The target is an aspartate kinase from a Chloroflexota bacterium, possibly a single domain of it; enzymes of this family phosphorylate aspartate, the first step toward lysine, threonine and methionine.

Target sequence: MEIRQRVREITVESGWALMKLEGVPDKPGIAAQVFGAVAKAGISVELILQNAGVNKVTDISFTVRQADAAATRRILESLKAAVGARKADSLERLYKVQVVGTGILNDPAYVGQMFKALGEAKVNILAIGTSEVRITCLVREADQSRAKSALNDAFQVGVAG

The site combines a helical stretch (Leu105 to Glu120, including Pro108, Val111, Phe115 and Lys116), a strand (Leu126 to Thr130) and the loop between them (Lys122 to Ile125), with Asn51 at one edge. It is largely hydrophobic, with exposed backbone and a few charges.

The binder is an 80-residue minibinder whose first two helices face this site.

Starting binder sequence: SKEELKREVKELFRRILAAMQRNAASMDSDDFELAAAILDIIYDASEKAERFSPESEEEVRRLLREAREKFREFLERLRQ

Backbone model:
Amino acid sequence: MEIRQRVREITVESGWALMKLEGVPDKPGIAAQVFGAVAKAGISVELILQNAGVNKVTDISFTVRQADAAATRRILESLKAAVGARKADSLERLYKVQVVGTGILNDPAYVGQMFKALGEAKVNILAIGTSEVRITCLVREADQSRAKSALNDAFQVGVAG
Amino acid sequence: SKEELKREVKELFRRILAAMQRNAASMDSDDFELAAAILDIIYDASEKAERFSPESEEEVRRLLREAREKFREFLERLRQ
């Protein structure tokens, strides 16, 4: 009904990695230094996430294409000491699962229904990105088929790959 | 009052979504289960707020209280 009419498509795309730099001092300029180095290497970054930590320490997470994961990991390792980070880490061979629709972020029903469907299907969600027209989840390969089926059933739209 | 309830549901939704986005990479399965439970309550509250009636107002407020309590628990778990 209302929810179905706003969802235009559900997409599932392989080829992603989640990069993480842990225990970074929460100081002005550190994120710019990290993302500046990644950008200088020609690597496209998505789903940038930075959480507030305890004692002015934070984690920086972001996604890159799987093909860029090794190069990005090397950049993060080389920056670790300079920015004072504790650890560089990555989760690789991930899938992006997206619900695409106009105004989808403006109505809690769309986001709620998406995560309810994924939760009932026991999908492990590794990262969440939102924009005006889509909600993106990163999942492991083992979860991507269940995620696709659950969202297709919940919103009754075709899945484009 | 309908507008107030819808605004409260929307605000709580935005807050849990932001917390999930900031912490997804460090959340374990128990954290996601709790987040999913909160989102289910928010969805129910959203549906009932859209179909506002005198009978549903008390239920929406109850759902909001439950969701806020669980959200507080969720935030405590993320602090570690």

At the start, the binder's Phe13 and Leu17 meet the target's Val111, its Ala24 meets Ala127, and its Phe32 meets Ile125. No binding was measured for any design here: structures and outcomes alike are computed. Each variant is compared with the baseline, meaning the best design so far.

Q: Ala24 sits on helix 1 of the binder, facing the target's strand. What does the mutation Ala24Ile do?

A: Predicted binding is weaker, and the baseline stays. Ala24 rests against the target's Ala127, whereas Ile24 has no reliably modelled position. The likely reason is size: isoleucine is bulkier, and there may be little room for it.

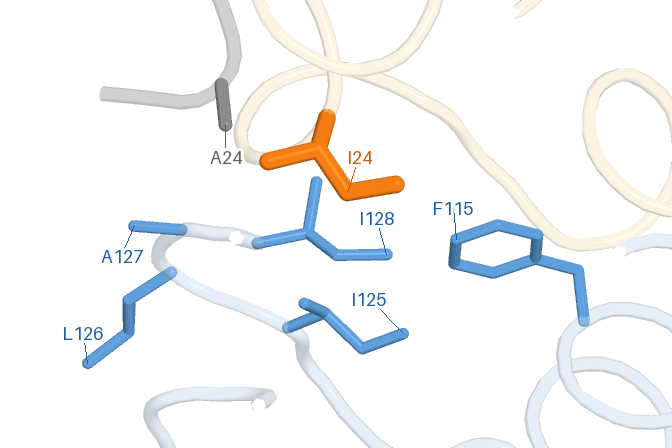
Ala24Ile in close-up, old side chain gray, new one orange, with the target's Phe115, Ile125, Leu126, Ala127 and Ile128 in blue. The close-ups each come from a single predicted structure, whose polar contacts are dashed; only those that persist from model to model count as bonds in the text.

Q: Gln21 is also on helix 1. What follows from Gln21Lys?

A: The mutation is computed to be favorable, and the variant becomes the baseline. Gln21 touches the target's Ile128 and hydrogen-bonds to Thr130. Lys21 keeps both interactions and adds contact with Thr130, perhaps because its side chain is longer. There is a cost nearby: Met20 loses Ile128, and Ala25 loses a backbone hydrogen bond with Leu126.

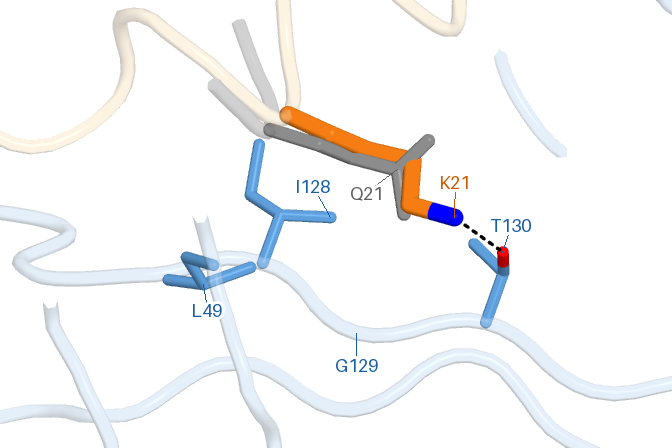
Gln21Lys in close-up, with the target's Leu49, Ile128, Gly129 and Thr130.

Q: Two residues further along helix 1, how does Asn23Leu fare?

A: Predicted binding is essentially unchanged, so the baseline stays. In the baseline, Asn23 has no lasting contact with the target, and Leu23 only grazes the target's Asn51. A residue that contributes little at the interface can plausibly be exchanged at little cost.

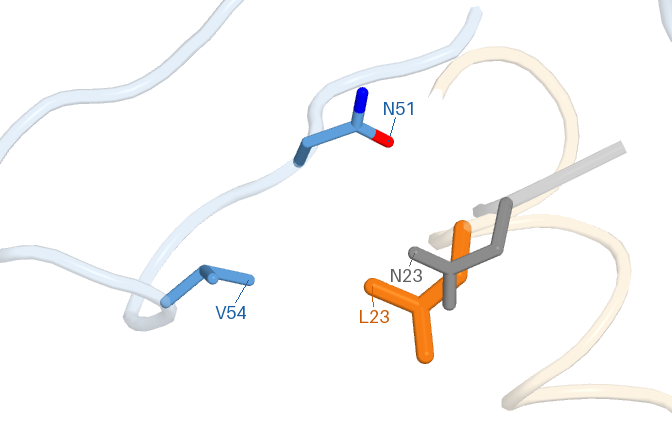
Asn23Leu in close-up, with the target's Asn51 and Val54.

Q: Helix 2 begins near the target's loop. What happens with Ser29Gly + Phe32Glu?

A: The pair is predicted to destabilize the complex strongly, and the baseline stays. Ser29 lightly touches the target's Gly119 and Lys122, while Phe32 lies against Phe115, Ile125 and Ile128. Neither replacement has a dependable modelled position. Glutamate's negative charge may suit those hydrophobic neighbors poorly, but the two mutations are not separated here.

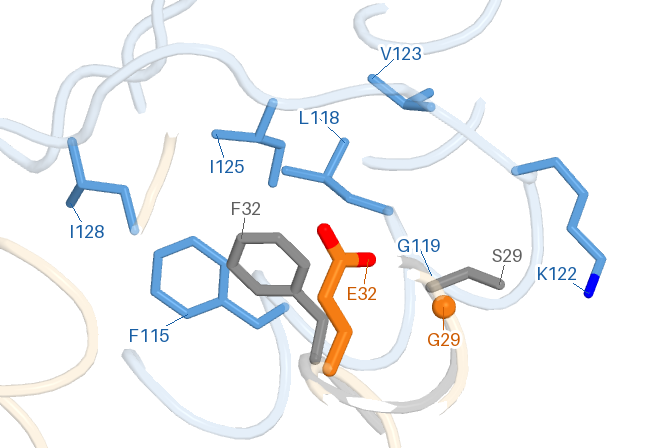
Ser29Gly + Phe32Glu, laid onto the earlier design's pose, with the target's Phe115, Leu118, Gly119, Lys122, Val123, Ile125 and Ile128.

Q: What if Ser29 instead becomes an acid, Ser29Glu?

A: Predicted binding is weaker, and the baseline stays. Ser29 makes only slight contact with the target's Gly119 and Lys122. Glu29 forms a salt bridge with Lys122, and the binder's Phe13 gains contact with Asp107. These contacts look like gains, so they do not explain the result.

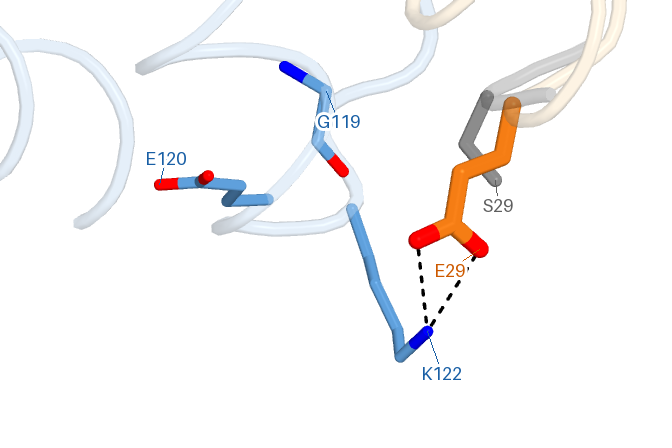
Ser29Glu in close-up, with the target's Gly119, Glu120 and Lys122.

Q: Back on helix 1, what is the effect of Ala24Leu?

A: It is computed to be highly unfavorable, and the baseline stays. Ala24 now touches both Ala127 and Ile128 of the target, but Leu24 cannot be placed with confidence. As with isoleucine, the added bulk is a plausible cause.

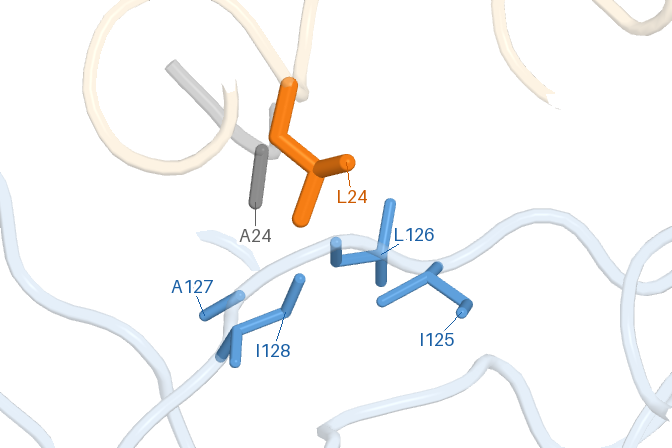
Ala24Leu in close-up, with the target's Ile125, Leu126, Ala127 and Ile128.

Q: Phe13, on helix 1, faces the target's helical stretch. Does a larger aromatic serve there, as in Phe13Trp?

A: Predicted binding is weaker, and the baseline stays. Phe13 sits against the target's Leu105, Pro108 and Val111, while the model gives no trustworthy position for Trp13. Both side chains are aromatic, so tryptophan's greater size may be the problem.

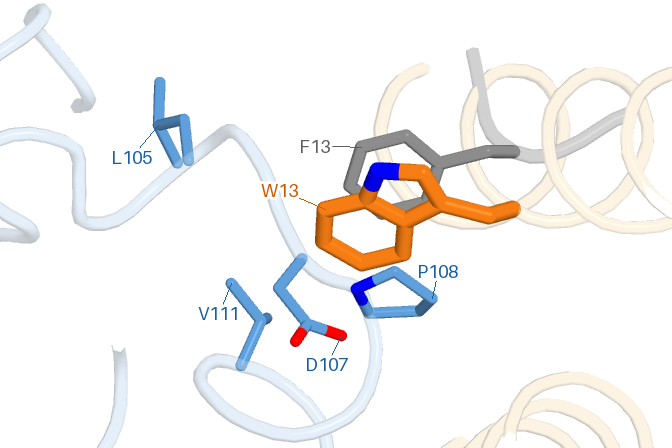
Phe13Trp in close-up, with the target's Leu105, Asp107, Pro108 and Val111.

Q: What does Lys21Gly reveal about position 21?

A: The mutation is predicted to destabilize the complex severely, and the baseline stays. Lys21 contacts the target's Ile128 and Thr130 and hydrogen-bonds to Thr130. Glycine has no side chain with which to replace those contacts, which probably accounts for at least part of the loss; its own placement is uncertain.

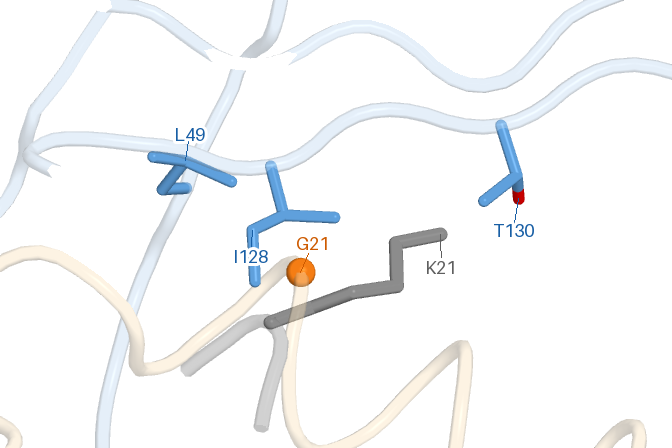
Lys21Gly in close-up, with the target's Leu49, Ile128 and Thr130.

Q: Arg22 lies on helix 1 near the target's Asn51. What does Arg22Lys change?

A: Very little: predicted binding is about the same, and the baseline stays. Arginine and lysine both rest against Asn51. Each is long and positively charged, which fits the near-identical outcome.

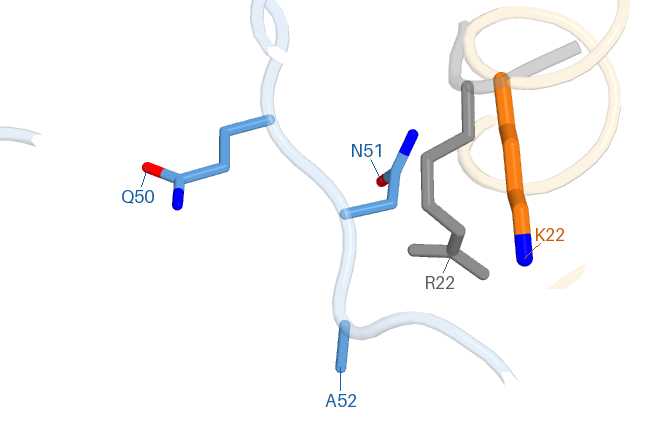
Arg22Lys in close-up, with the target's Gln50, Asn51 and Ala52.

Q: How does the double mutation Arg22Met + Phe32Tyr compare?

A: It is computed to be neither clearly favorable nor clearly unfavorable, and the baseline stays. Met22 keeps the target's Asn51 and adds Ala52. Tyr32 keeps Ile125 but gives up Phe115 and Ile128. A small gain may offset a small loss, though the pair cannot show what each mutation does alone.

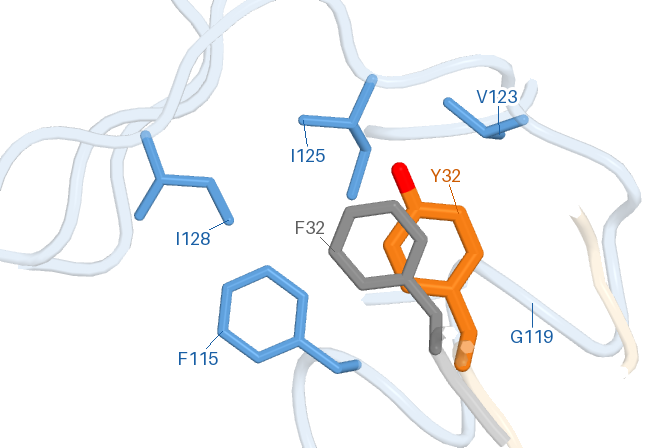
The Phe32Tyr part of the variant in close-up, with the target's Phe115, Gly119, Val123, Ile125 and Ile128.

Q: Ala25 is on helix 1 and Leu39 on helix 2. What comes of Ala25Ser + Leu39Asp?

A: Predicted binding is much weaker, and the baseline stays. Ala25 brushes the target's Ile125 and Leu126, and Leu39 lies against Val111 and Gly112. Neither new residue is confidently positioned. A charged aspartate is a poor substitute for leucine beside Val111, which may matter most, but the pair leaves the blame unassigned.

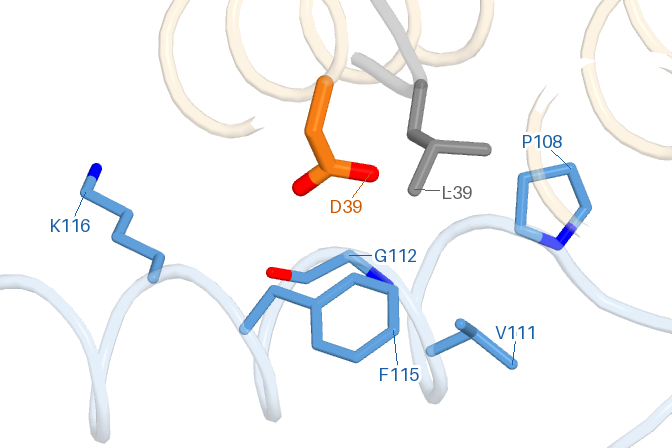
The Leu39Asp part of the variant in close-up, with the target's Pro108, Val111, Gly112, Phe115 and Lys116.

Q: What if positions 22 and 32 both become glutamine, Arg22Gln + Phe32Gln?

A: The pair is predicted to stabilize the complex, and the variant becomes the baseline. Gln22 touches the target's Asn51 and Ala52 only lightly. Gln32 gives up Phe115 and Ile128, keeps Ile125, and gains Gly119, with side-chain hydrogen bonds to the backbone of Gly119 and Val123. The binder's Glu33 also gains Gly119. The new hydrogen bonds are a likely source of the benefit, though the two mutations were not tested apart.

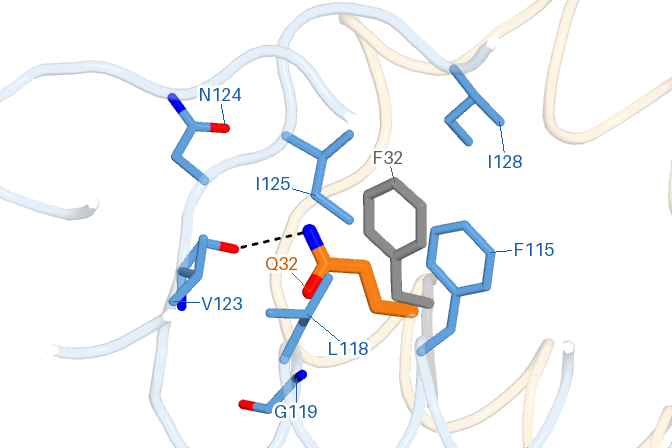
The Phe32Gln part of the variant in close-up, with the target's Phe115, Leu118, Gly119, Val123, Asn124, Ile125 and Ile128.

Q: Ala24 is on helix 1 and Ala36 on helix 2. What does enlarging both do, as Ala24Tyr + Ala36Met?

A: It is computed to be strongly unfavorable, and the baseline stays. Ala24 touches the target's Ala127 and Ile128, and Ala36 touches Lys116; neither larger residue has a reliable modelled position. Excess bulk at position 24 would agree with the earlier variants there, but Ala36Met may contribute too.

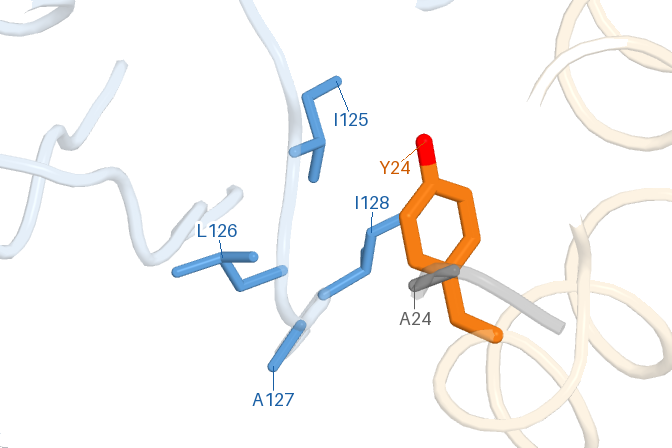
The Ala24Tyr part of the variant in close-up, with the target's Ile125, Leu126, Ala127 and Ile128.

Q: Can isoleucine at position 24 work in the present baseline, in Ala24Ile + Tyr43Phe?

A: Predicted binding is far weaker, and the baseline stays. Ile24 is now clearly placed, touching the target's Ile125, Leu126, Ala127 and Ile128, and Met20 gains Ile128. Phe43 keeps Ala109 but loses Asp107. Elsewhere, Phe13 loses Leu105, Gln32 loses its hydrogen bond to the backbone of Val123, and Glu33 loses Gly119. Fitting the larger Ile24 may disturb these neighbors, but the share of each mutation is unknown.

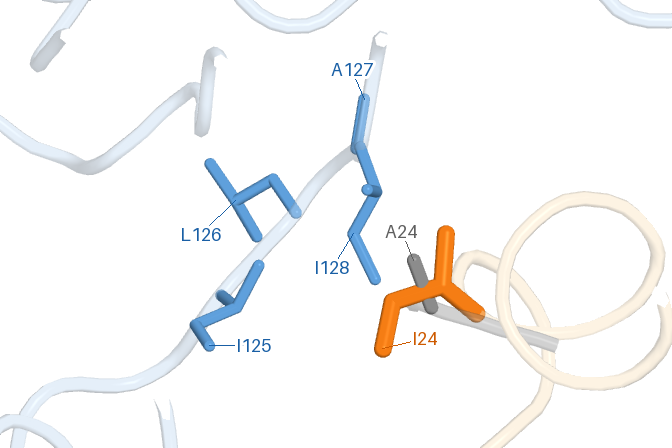
The Ala24Ile part of the variant in close-up, with the target's Ile125, Leu126, Ala127 and Ile128.

Q: Met27 lies in the loop joining the binder's first two helices. What is the effect of Met27Lys?

A: The mutation is predicted to destabilize the complex markedly, and the baseline stays. Met27 makes only faint contact with the target's Asn124, and Lys27 has no settled position. Such a small contact does not explain so large a loss.

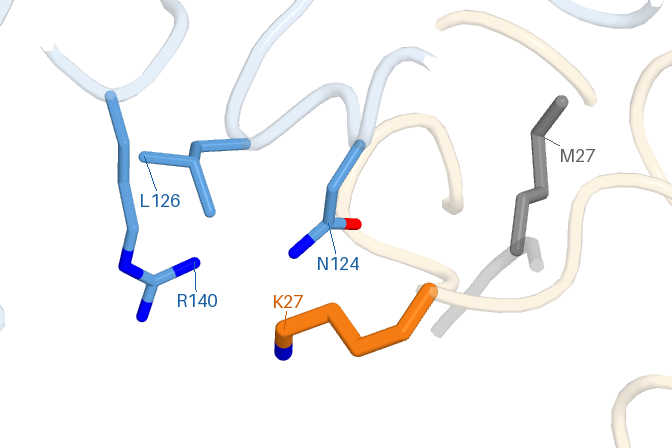
Met27Lys, laid onto the earlier design's pose, with the target's Asn124, Leu126 and Arg140.

Q: Could a longer, charged side chain replace glutamine on helix 2, as in Gln32Arg?

A: It is computed to be very unfavorable, and the baseline stays. Gln32 hydrogen-bonds to the backbone of the target's Gly119 and Val123 and touches Gly119 and Ile125. Arg32 has a single hydrogen bond, to Asn124, and Glu33 loses Gly119. The loss of the two backbone hydrogen bonds probably weighs most.

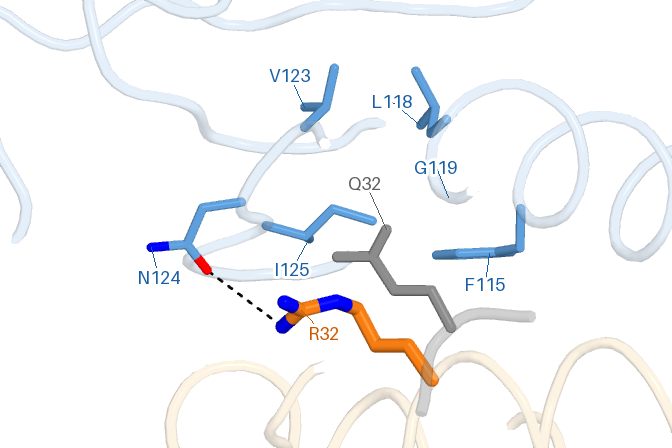
Gln32Arg in close-up, with the target's Phe115, Leu118, Gly119, Val123, Asn124 and Ile125.

Q: Asp40 is on helix 2, facing the target's helical stretch. What does Asp40Phe do?

A: Predicted binding is far stronger, and the variant becomes the baseline. Asp40 pairs with the target's Lys116 in the starting design but has no stable contact in the current baseline. Phe40 covers Ala109, Gly112, Gln113 and Lys116. A large aromatic surface in place of an idle charge is a reasonable explanation. Glu33 now lies near the like-charged Glu120, a possible blemish that does not prevent the gain.

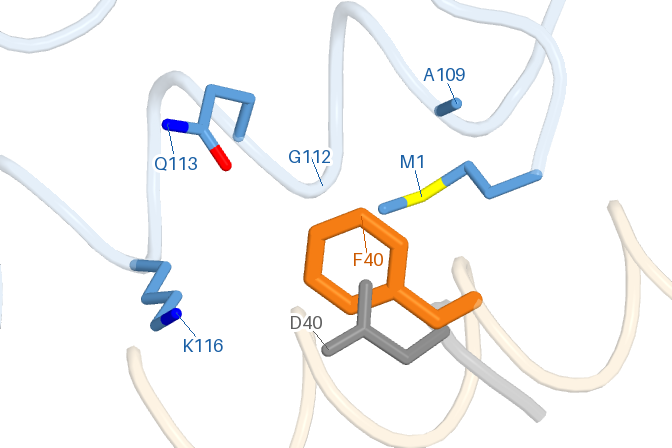
Asp40Phe in close-up, with the target's Met1, Ala109, Gly112, Gln113 and Lys116.

The best design overall is this last one. It carries Gln21Lys + Arg22Gln + Phe32Gln + Asp40Phe, and its predicted binding is far stronger than that of the start.

Final binder sequence: SKEELKREVKELFRRILAAMKQNAASMDSDDQELAAAILFIIYDASEKAERFSPESEEEVRRLLREAREKFREFLERLRQ

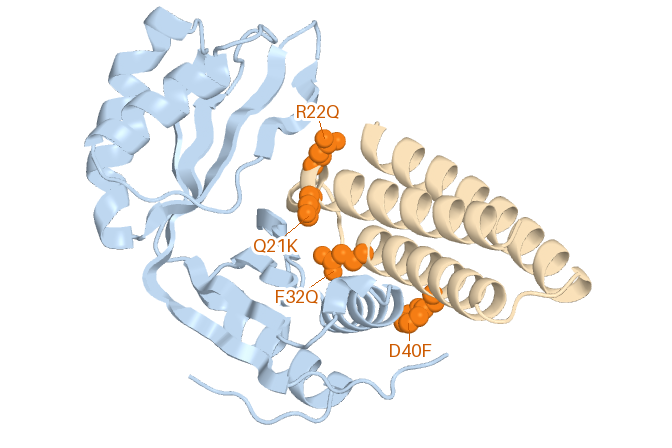
The whole final complex, target pale blue and binder pale orange, with the side chains that differ from the start as orange spheres.

What does this target want from a binder? Against its helical stretch, the predictions favor hydrophobic and aromatic side chains: phenylalanine at 13 rather than tryptophan, leucine at 39, and phenylalanine at 40 rather than aspartate. The warning against aspartate at 39 comes from a double mutation, so it is less certain. Along the strand, they favor alanine at 24, where every larger residue tried accompanies a loss, and lysine at 21, which reaches Ile128 and Thr130; glycine there is best avoided.

Near the loop, they favor a neutral side chain at 32 that can hydrogen-bond to the target's backbone, as glutamine does. Glutamate, tested only in a pair, and arginine both accompany large losses. Serine at 29 and methionine at 27 are best kept, although the contacts do not show why. Positions 22 and 23 appear tolerant, so effort is better spent elsewhere.